# Shaping a nanobody against ClpS

Our starting design is a nanobody modelled against ClpS, the ATP-dependent Clp protease adapter protein, from Oscillatoriales. The structures and outcomes here are all computed predictions, not experimental measurements.

Target: MSVETLEKRSTVRKLAPRYRVLLHNDEFNSMEYVVQTLMQTIPSLTQPQAVSIMMEAHTNGIALVIICAQEHAEFYCETLKNHGLTSTIEPDE

Starting nanobody: QVQLQESGGGLVQAGGSLRLSCAASGSTFNIVKSGWYRQAPGKEREFVAAIFWDGSTGYADSVKGRFTISRDNAKNTVYLQMNSLKPEDTAVYYCAVGRLLGTLETYWGQGTQVTVSS

This is the structural model for those sequences.
């Protein structure tokens, strides 16, 4: 990794520390349960958005749920896990 | 590969207690989720409880306050303590484990019958 690349990453993180909330494929839970849990956890999601997220996780193994501030991402991730879904967070670049 | 062995099921009177165990063997590193699901006759399999790598837990609304999930990492074993059992809890209980190696690999036990009589 070049020095220039490292510097750009550091600058972006300082100015815009946003996090991706991810949903991993979950063969354990029904599609309906996943959609309902997403909508209950993240009020800004519409039903079509929640269905799309569930389908992407089912098809591709992982889906992006939302990008938000770290504090909200941690809350959403924990709440999804409290309902039995498999969720992680990671920095958005 | 992960193999799962459930135990602790059986017949119990309403109001009673049971403790289910799920022992994992094989390649057990990177387990990020261990949990329990159940399926009653004529119904879809439903989430009961889960415990995650960071110790956080989740429960279905129907079992909150009555069931407790716990884990013994030294034994690679997950437990479900079921108290105040109701006839509605009658089901086959399945241990489930998620292992994250790039993608989430899922493993199921064979199930153990829990029957709650009135």
């Amino acid at each position: 990794m070049s020095v220039e690349t490292l510097e750009k990453r550091s600058t972006v993180r300082k100015l815009a520390p946003r996090y991706r909330v991810l949903l991993h494929n979950d063969e354990f839970n029904s599609m309906e349960y996943v959609v309902q849990t997403l909508m209950q956890t993240i009020p800004s999601l519409t039903q079509p958005q929640a269905v799309s997220i569930m389908m992407e996780a089912h098809t591709n193994g992982i889906a992006l749920v939302i990008i938000c501030a770290q504090e909200h991402a941690e809350f959403y991730c924990e709440t999804l896990k409290n309902h039995g879904l498999t969720s992680t967070i990671e920095p958005d670049e | 590969q992960v193999q799962l062995q459930e135990s602790g099921g059986g017949l119990v009177q309403a109001g009673g207690s049971l403790r289910l165990s799920c022992a994992a063997s094989g390649s057990t590193f990177n387990i990020v989720k261990s949990g329990w699901y159940r399926q009653a006759p004529g119904k879809e399999r439903e989430f009961v409880a889960a415990i995650f790598w960071d110790g956080s837990t989740g429960y279905a609304d129907s079992v909150k306050g009555r069931f407790t999930i716990s884990r013994d990492n030294a034994k690679n074993t997950v437990y479900l303590q079921m108290n105040s059992l109701k006839p509605e809890d009658t089901a086959v209980y399945y241990c489930a484990v998620g292992r994250l190696l790039g993608t989430l690999e899922t493993y199921w036990g064979q199930g153990t019958q829990v029957t709650v009589s009135s």

Numbering is sequential along each chain, with no antibody scheme. The nanobody's Tyr37, Ala96, Thr106 and Trp108 gather around Phe28, in a target loop, while its Lys33 touches that ring, forms a salt bridge with target Asp26 and hydrogen-bonds to the backbone of target Gly84. CDR2 and framework Phe47 lie along target Lys81 to Leu85, where a helix runs into a loop. In CDR3, Leu100 and Leu104 meet His24 on a target strand.

Each step makes one or more swaps in the nanobody and is compared with the running best.

## 1. L104I

Does it matter where the side chain branches at CDR3 position 104?

Result: L104I scores above the starting design and becomes the running best. Isoleucine rests against target His24 and Thr86, just as leucine does, so the contacts don't explain the gain. Branching nearer the backbone may steady the loop.

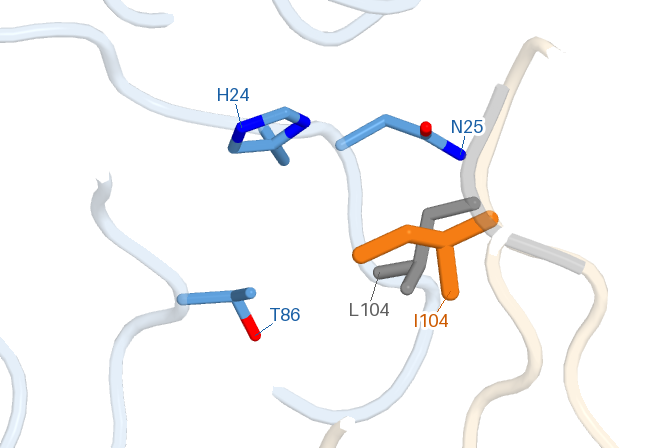
L104I beside target His24, Asn25 and Thr86, with the old side chain gray, the new one orange and the target's residues blue. Only one of the repeated predictions is pictured each time, with dashes for its possible hydrogen bonds; some don't hold up in repeat predictions, and the text doesn't count them.

## 2. T57V+G58D

What happens when CDR2 trades a hydroxyl for a methyl and gains an acid next door?

Result: The pair scores far below the running best and is dropped. Thr57 and Gly58 only graze target Lys81 and Asn82, yet the variant has no reliable modelled placement. Aspartate may crowd a spot suited to glycine, though either swap could be responsible.

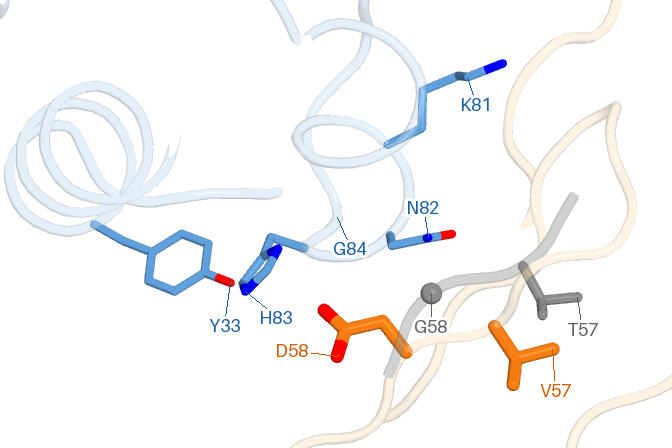
T57V+G58D near target Tyr33, Lys81, Asn82, His83 and Gly84.

## 3. D54Q+I104F

How does the design take a neutral amide in CDR2 and an aromatic ring in CDR3?

Result: It scores far below the running best, so neither swap stays. How it would dock becomes uncertain. Glutamine cannot form Asp54's salt bridge with target Lys81, though it removes a like charge near target Glu78. Phenylalanine may be too bulky for Ile104's place against target His24 and Thr86. We cannot separate these effects.

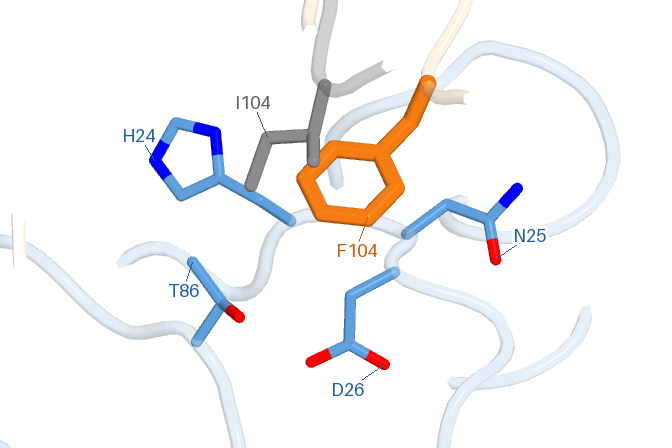
I104F beside target His24, Asn25, Asp26 and Thr86.

## 4. A96I

What does a larger hydrophobic side chain do at the base of CDR3?

Result: A96I scores above the running best and is carried forward. Both residues touch target Phe28, and isoleucine plausibly covers more of the ring. The interface also adjusts elsewhere: Lys33 gains a hydrogen bond to target Thr86 and Phe47 reaches target Asn82, while Phe52 leaves target Gly84 and Leu85 and Asp54 loses its salt bridge.

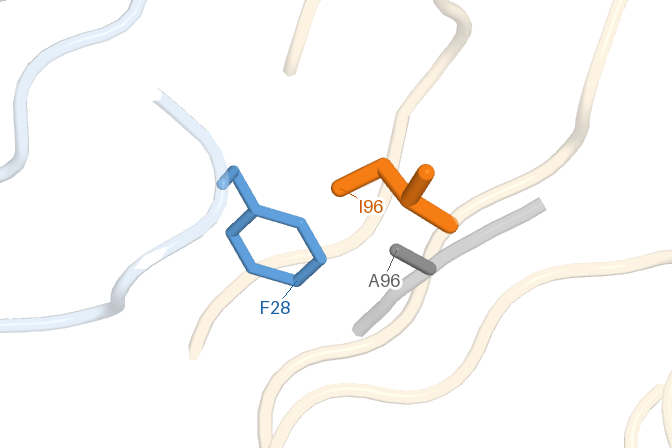
A96I beside target Phe28.

## 5. Y59F

Does the hydroxyl of Tyr59, at the end of CDR2, matter?

Result: Y59F scores level with the running best, and tyrosine stays. Both residues hydrogen-bond to target Asn82 through their own backbone, which probably explains why the hydroxyl is dispensable.

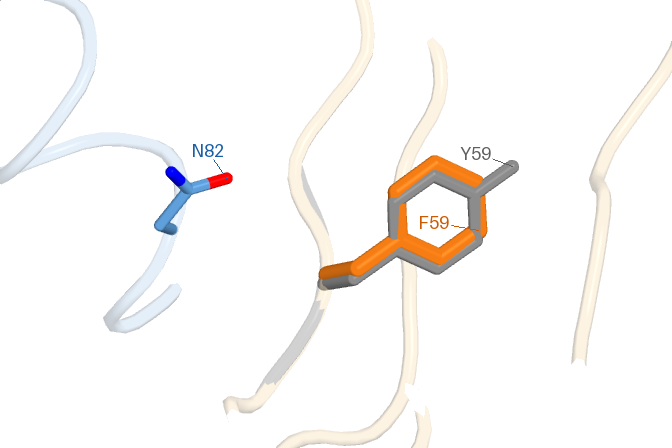
Y59F beside target Asn82.

## 6. W53S+T106S

What follows when a CDR2 tryptophan and a CDR3 threonine both shrink to serine?

Result: Together they score above the running best, and both are kept. Trp53, by now resting on target Thr88, gives way to a serine with no lasting target contact. Ser106 still touches target Phe28 but lacks threonine's contact with Glu27. Meanwhile, Phe52 returns to target Gly84 and Leu85, and Tyr37 to target Asn29. Less bulk may let the surfaces settle together, but neither swap can take the credit alone.

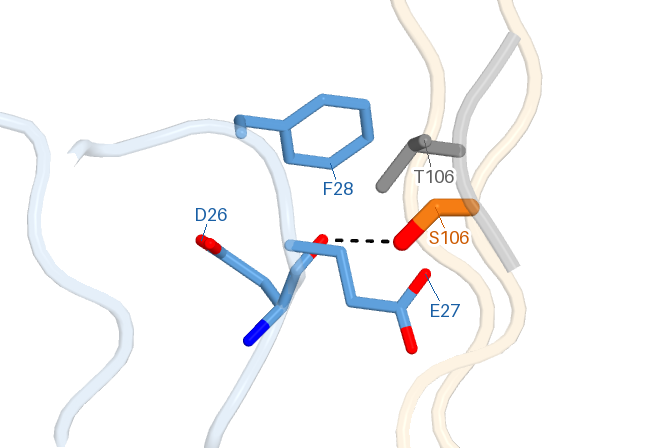
T106S beside target Asp26, Glu27 and Phe28.

## 7. G58S

How does CDR2 respond to a small polar side chain in place of glycine?

Result: G58S scores far below the running best and is discarded. Where glycine hardly reaches target Lys81 and Asn82, serine presses on both and hydrogen-bonds to the Lys81 backbone. However, Phe52 loses its hold on target Gly84 and Leu85. Any side chain here may force a less favorable seating, which would also fit step 2. An added hydrogen bond need not improve a design.

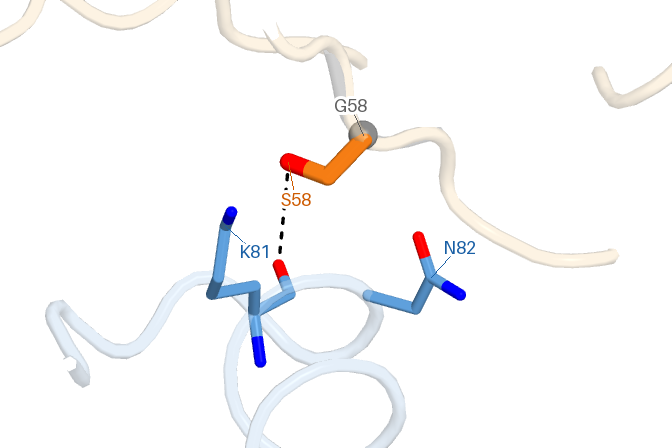
G58S near target Lys81 and Asn82, with the old binder laid onto the new pose.

## 8. S56H+T103S+S106V

What do a histidine in CDR2 and a serine and valine in CDR3 do together?

Result: The trio scores far below the running best, and none is retained. Ser56 hydrogen-bonds to target Glu78 and Lys81, whereas histidine leans on both and bonds to Asn82 and the Glu78 backbone. The nanobody's neighboring Thr57 loses its backbone bond to target Asn82. Position 103 makes no consistent contact either way. Val106 keeps target Phe28 but brings a nonpolar group against acidic Asp26. Crowding at 56 and the lost hydroxyl at 106 are both plausible causes.

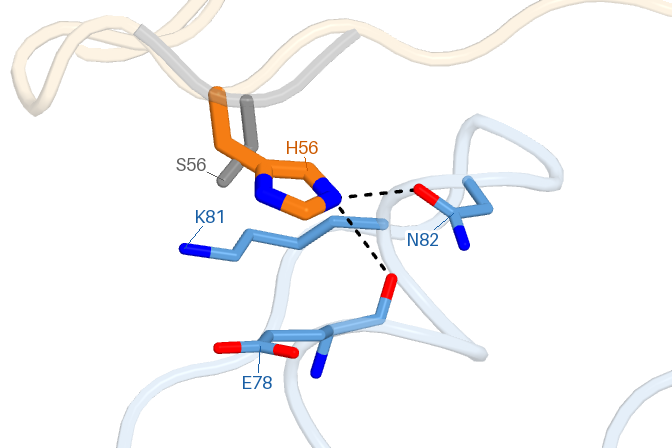
S56H beside target Glu78, Lys81 and Asn82.

## 9. S106D

How does a negative charge fare at CDR3 position 106?

Result: Aspartate scores far below serine, which remains. It preserves the contact with target Phe28 but sits against target Glu27, another acid, so repulsion is the likely cost. Tyr37 also loses its packing against target Asn29, and Phe52 against target Gly84 and Leu85.

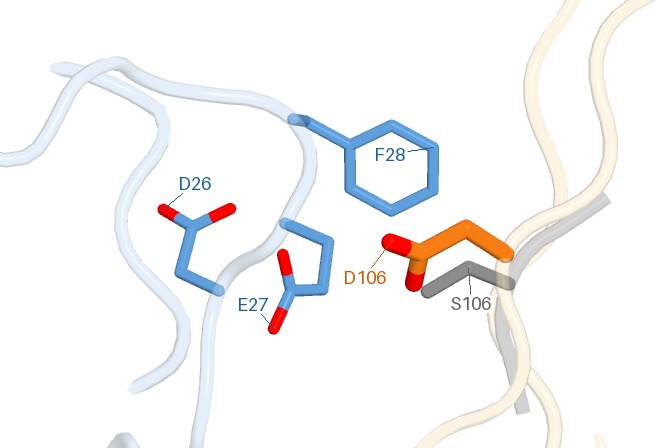
S106D beside target Asp26, Glu27 and Phe28.

## 10. V32I

Does one more carbon at CDR1 position 32 make a difference?

Result: V32I scores about the same as the running best and is not adopted. Valine just brushes target Thr86, while isoleucine rests against it. The added contact seems too peripheral to matter.

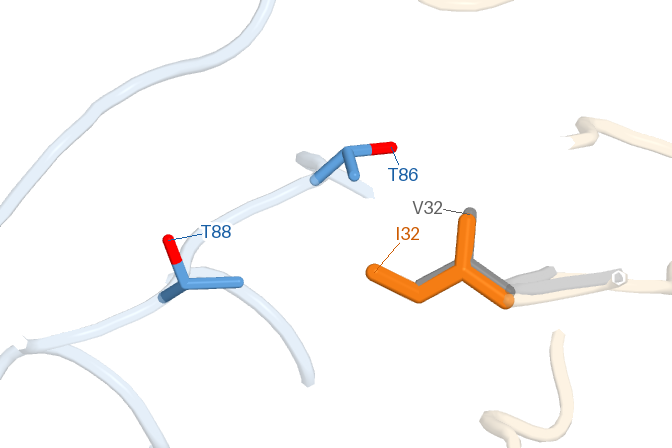
V32I near target Thr86 and Thr88.

## 11. D54E+Y59H

What about a longer acid and a smaller ring in CDR2?

Result: The pair scores on a par with the running best, which stands. Glu54, like Asp54 in this design, forms a salt bridge with target Lys81 while lying near the like charge of Glu78. His59 preserves the backbone-to-backbone bond with target Asn82. The chemistry facing the target changes little, probably explaining the tie.

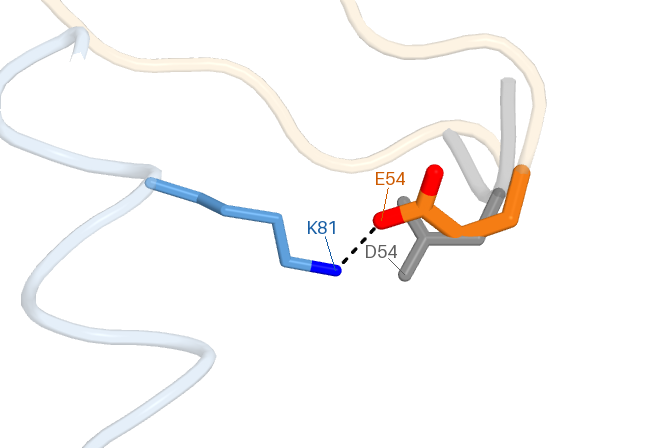
D54E beside target Lys81.

## 12. K33G+G58M+I104N

What happens when CDR1 loses a side chain, CDR2 gains one and a CDR3 residue turns polar?

Result: This variant scores far below the running best and is set aside. No trustworthy arrangement emerges for the complex. Glycine cannot reproduce Lys33's contacts with target Asp26, Phe28 and Gly84. Methionine adds bulk near target Lys81 and Asn82, where even serine is costly. Asparagine replaces the hydrophobic Ile104, which lies against target His24, Asn25 and Asp26. Any of these could contribute.

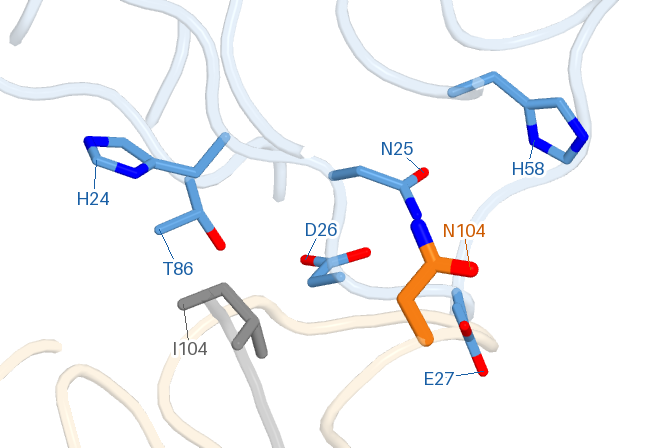
I104N near target His24, Asn25, Asp26, Glu27, His58 and Thr86, with the variant laid onto the earlier design's pose.

## 13. T28I

Does a more hydrophobic residue early in CDR1 change anything?

Result: T28I scores neither appreciably above nor below the running best, so threonine stays. Neither residue holds a contact with the target. The nanobody's Val32 settles against target Thr86, a contact that also makes little difference in step 10.

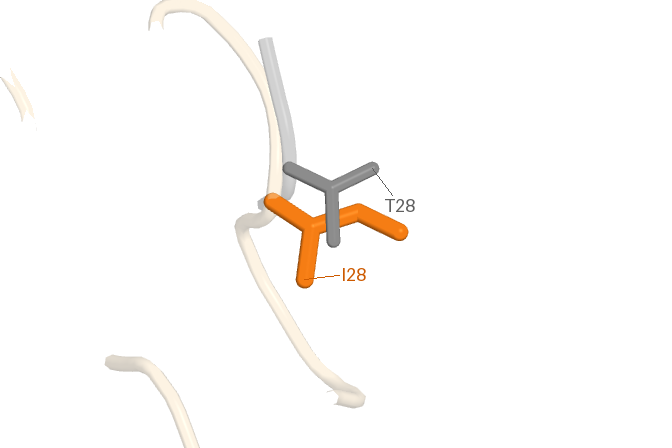
T28I, with no target residue close enough to be drawn.

## 14. K33R+I96A+T103F

How do arginine in CDR1, a return to alanine at 96 and a new CDR3 ring combine?

Result: They score above the running best, and all three go forward. Arg33 lacks lysine's salt bridge with target Asp26 but keeps the Phe28 contact and the Gly84 backbone bond, adding packing and a hydrogen bond with Thr86. Ala96 still touches target Phe28. Unlike the unengaged Thr103, Phe103 spreads across target Asn25, Thr59, Asn60 and Gly61, and Ile104 gains a backbone bond to target Asn25. The gain belongs to the combination and does not show that alanine beats isoleucine.

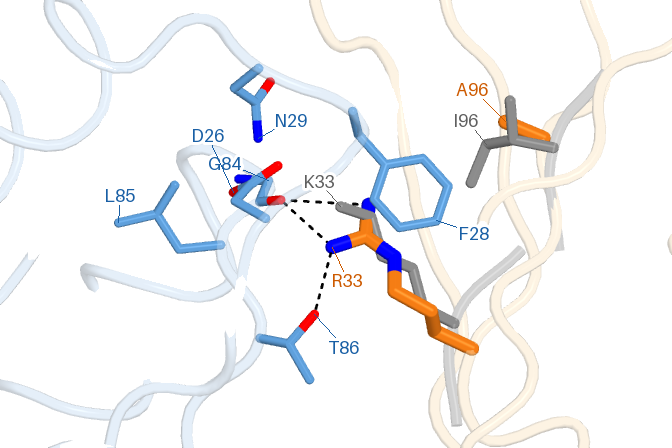
K33R+I96A near target Asp26, Phe28, Asn29, Gly84, Leu85 and Thr86.

## 15. F52D+S106E

What comes of placing an acid in both CDR2 and CDR3?

Result: The variant scores far below the running best and goes no further. Its position on the target is unresolved. Aspartate removes the Phe52 ring that lies against target Lys81 and Thr86. Ser106 now hydrogen-bonds to target Glu27 through both side chain and backbone, and glutamate would probably repel that acid, as aspartate appears to in step 9.

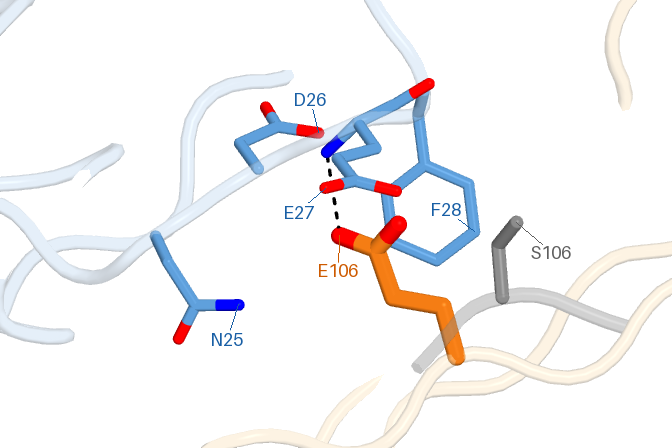
S106E beside target Asn25, Asp26, Glu27 and Phe28.

## 16. R33M+F52L

Can methionine and leucine stand in for an arginine in CDR1 and a phenylalanine in CDR2?

Result: These swaps score far below the running best, and neither is kept. Again there is no dependable docking. Methionine cannot donate Arg33's hydrogen bonds to target Gly84 and Thr86, and leucine offers target Lys81 and Thr86 less surface than a ring does. This step alone cannot apportion the loss.

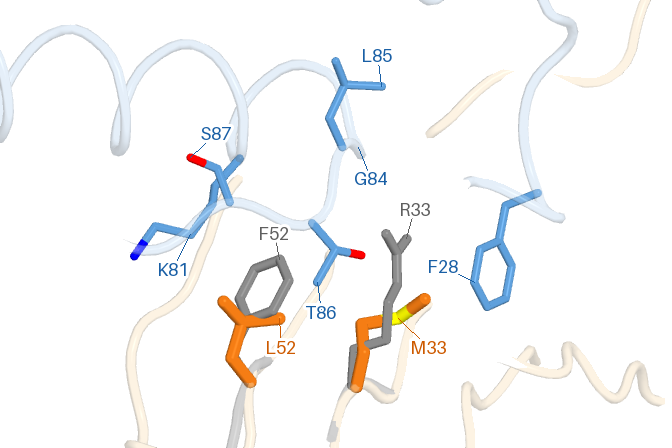
R33M+F52L near target Phe28, Lys81, Gly84, Leu85, Thr86 and Ser87, with the variant laid onto the earlier design's pose.

## 17. R33M

What does methionine at 33 do on its own?

Result: R33M also scores far below the running best, so arginine stays. This swap is enough to leave the binding mode uncertain, so step 16 says little about leucine. Methionine could in principle still cover target Phe28, suggesting that the missing element is the positive, hydrogen-bonding tip that lysine and arginine both offer to target Gly84.

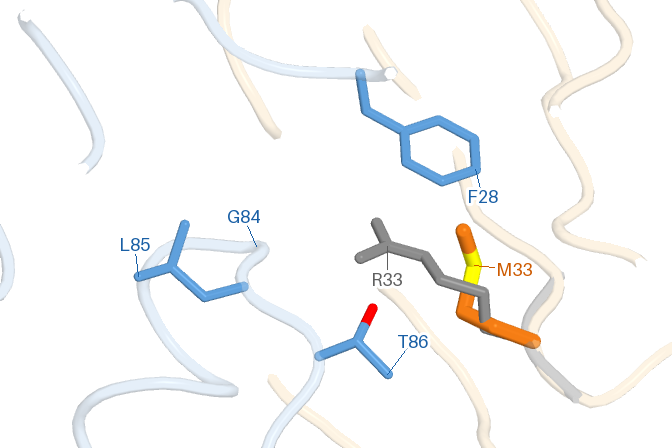
R33M near target Phe28, Gly84, Leu85 and Thr86, with the variant laid onto the earlier design's pose.

## 18. F103L

Does CDR3 position 103 need to be aromatic?

Result: Leucine scores about level with phenylalanine, which is retained. It touches target Asn25 but lacks the ring's contacts with Thr59, Asn60 and Gly61. Leu100 also leaves target His24, and Ile104 leaves target Phe28. The ring's broader footprint therefore seems to add little.

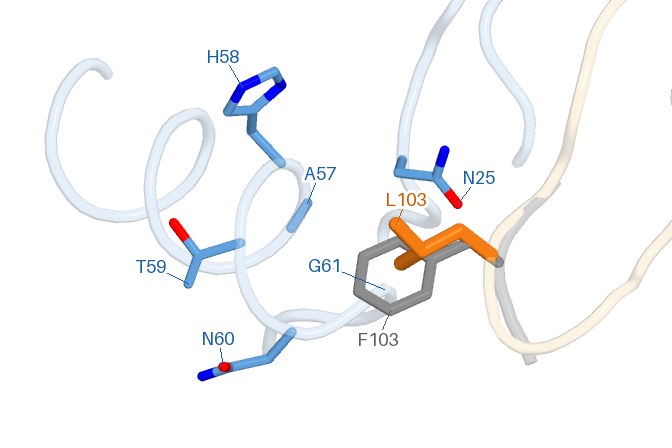
F103L near target Asn25, Ala57, His58, Thr59, Asn60 and Gly61.

## What this target wants

The overall best comes from step 14 and carries K33R+W53S+T103F+L104I+T106S. It scores far above the starting design, with a confidently predicted interface.

Final nanobody: QVQLQESGGGLVQAGGSLRLSCAASGSTFNIVRSGWYRQAPGKEREFVAAIFSDGSTGYADSVKGRFTISRDNAKNTVYLQMNSLKPEDTAVYYCAVGRLLGFIESYWGQGTQVTVSS

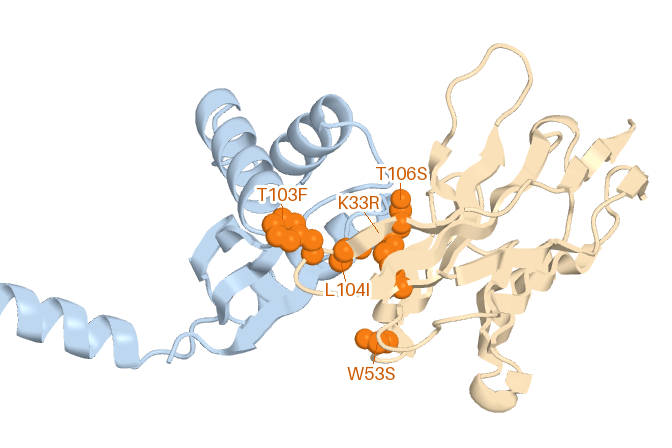
The whole final complex, with the target pale blue, the binder pale orange and side chains that differ from the start as orange spheres.

The predictions favor a largely hydrophobic surround for target Phe28, supplied by the nanobody's Tyr37, Ala96, Ile104 and Trp108. Isoleucine at 96 also helps in the earlier design where it is tested alone. At 33 they favor a long, positive hydrogen-bond donor, arginine or lysine, that reaches the backbone of target Gly84.

In CDR3, the favored choices are isoleucine at 104 against target His24 and Thr86, and a small, neutral hydroxyl at 106 beside target Glu27. Phenylalanine and leucine serve about equally at 103. Along the target's helix end, the best design keeps the rings of Phe47 and Phe52, a hydrogen bond from Ser56 to target Lys81, and glycine at 58. Position 59 bonds through its backbone and tolerates different rings.

The clearest things to avoid, by these predictions, are losing the charged donor at 33, adding a side chain at 58 and placing an acid at 106. Extra contacts alone are no guarantee of stronger predicted binding.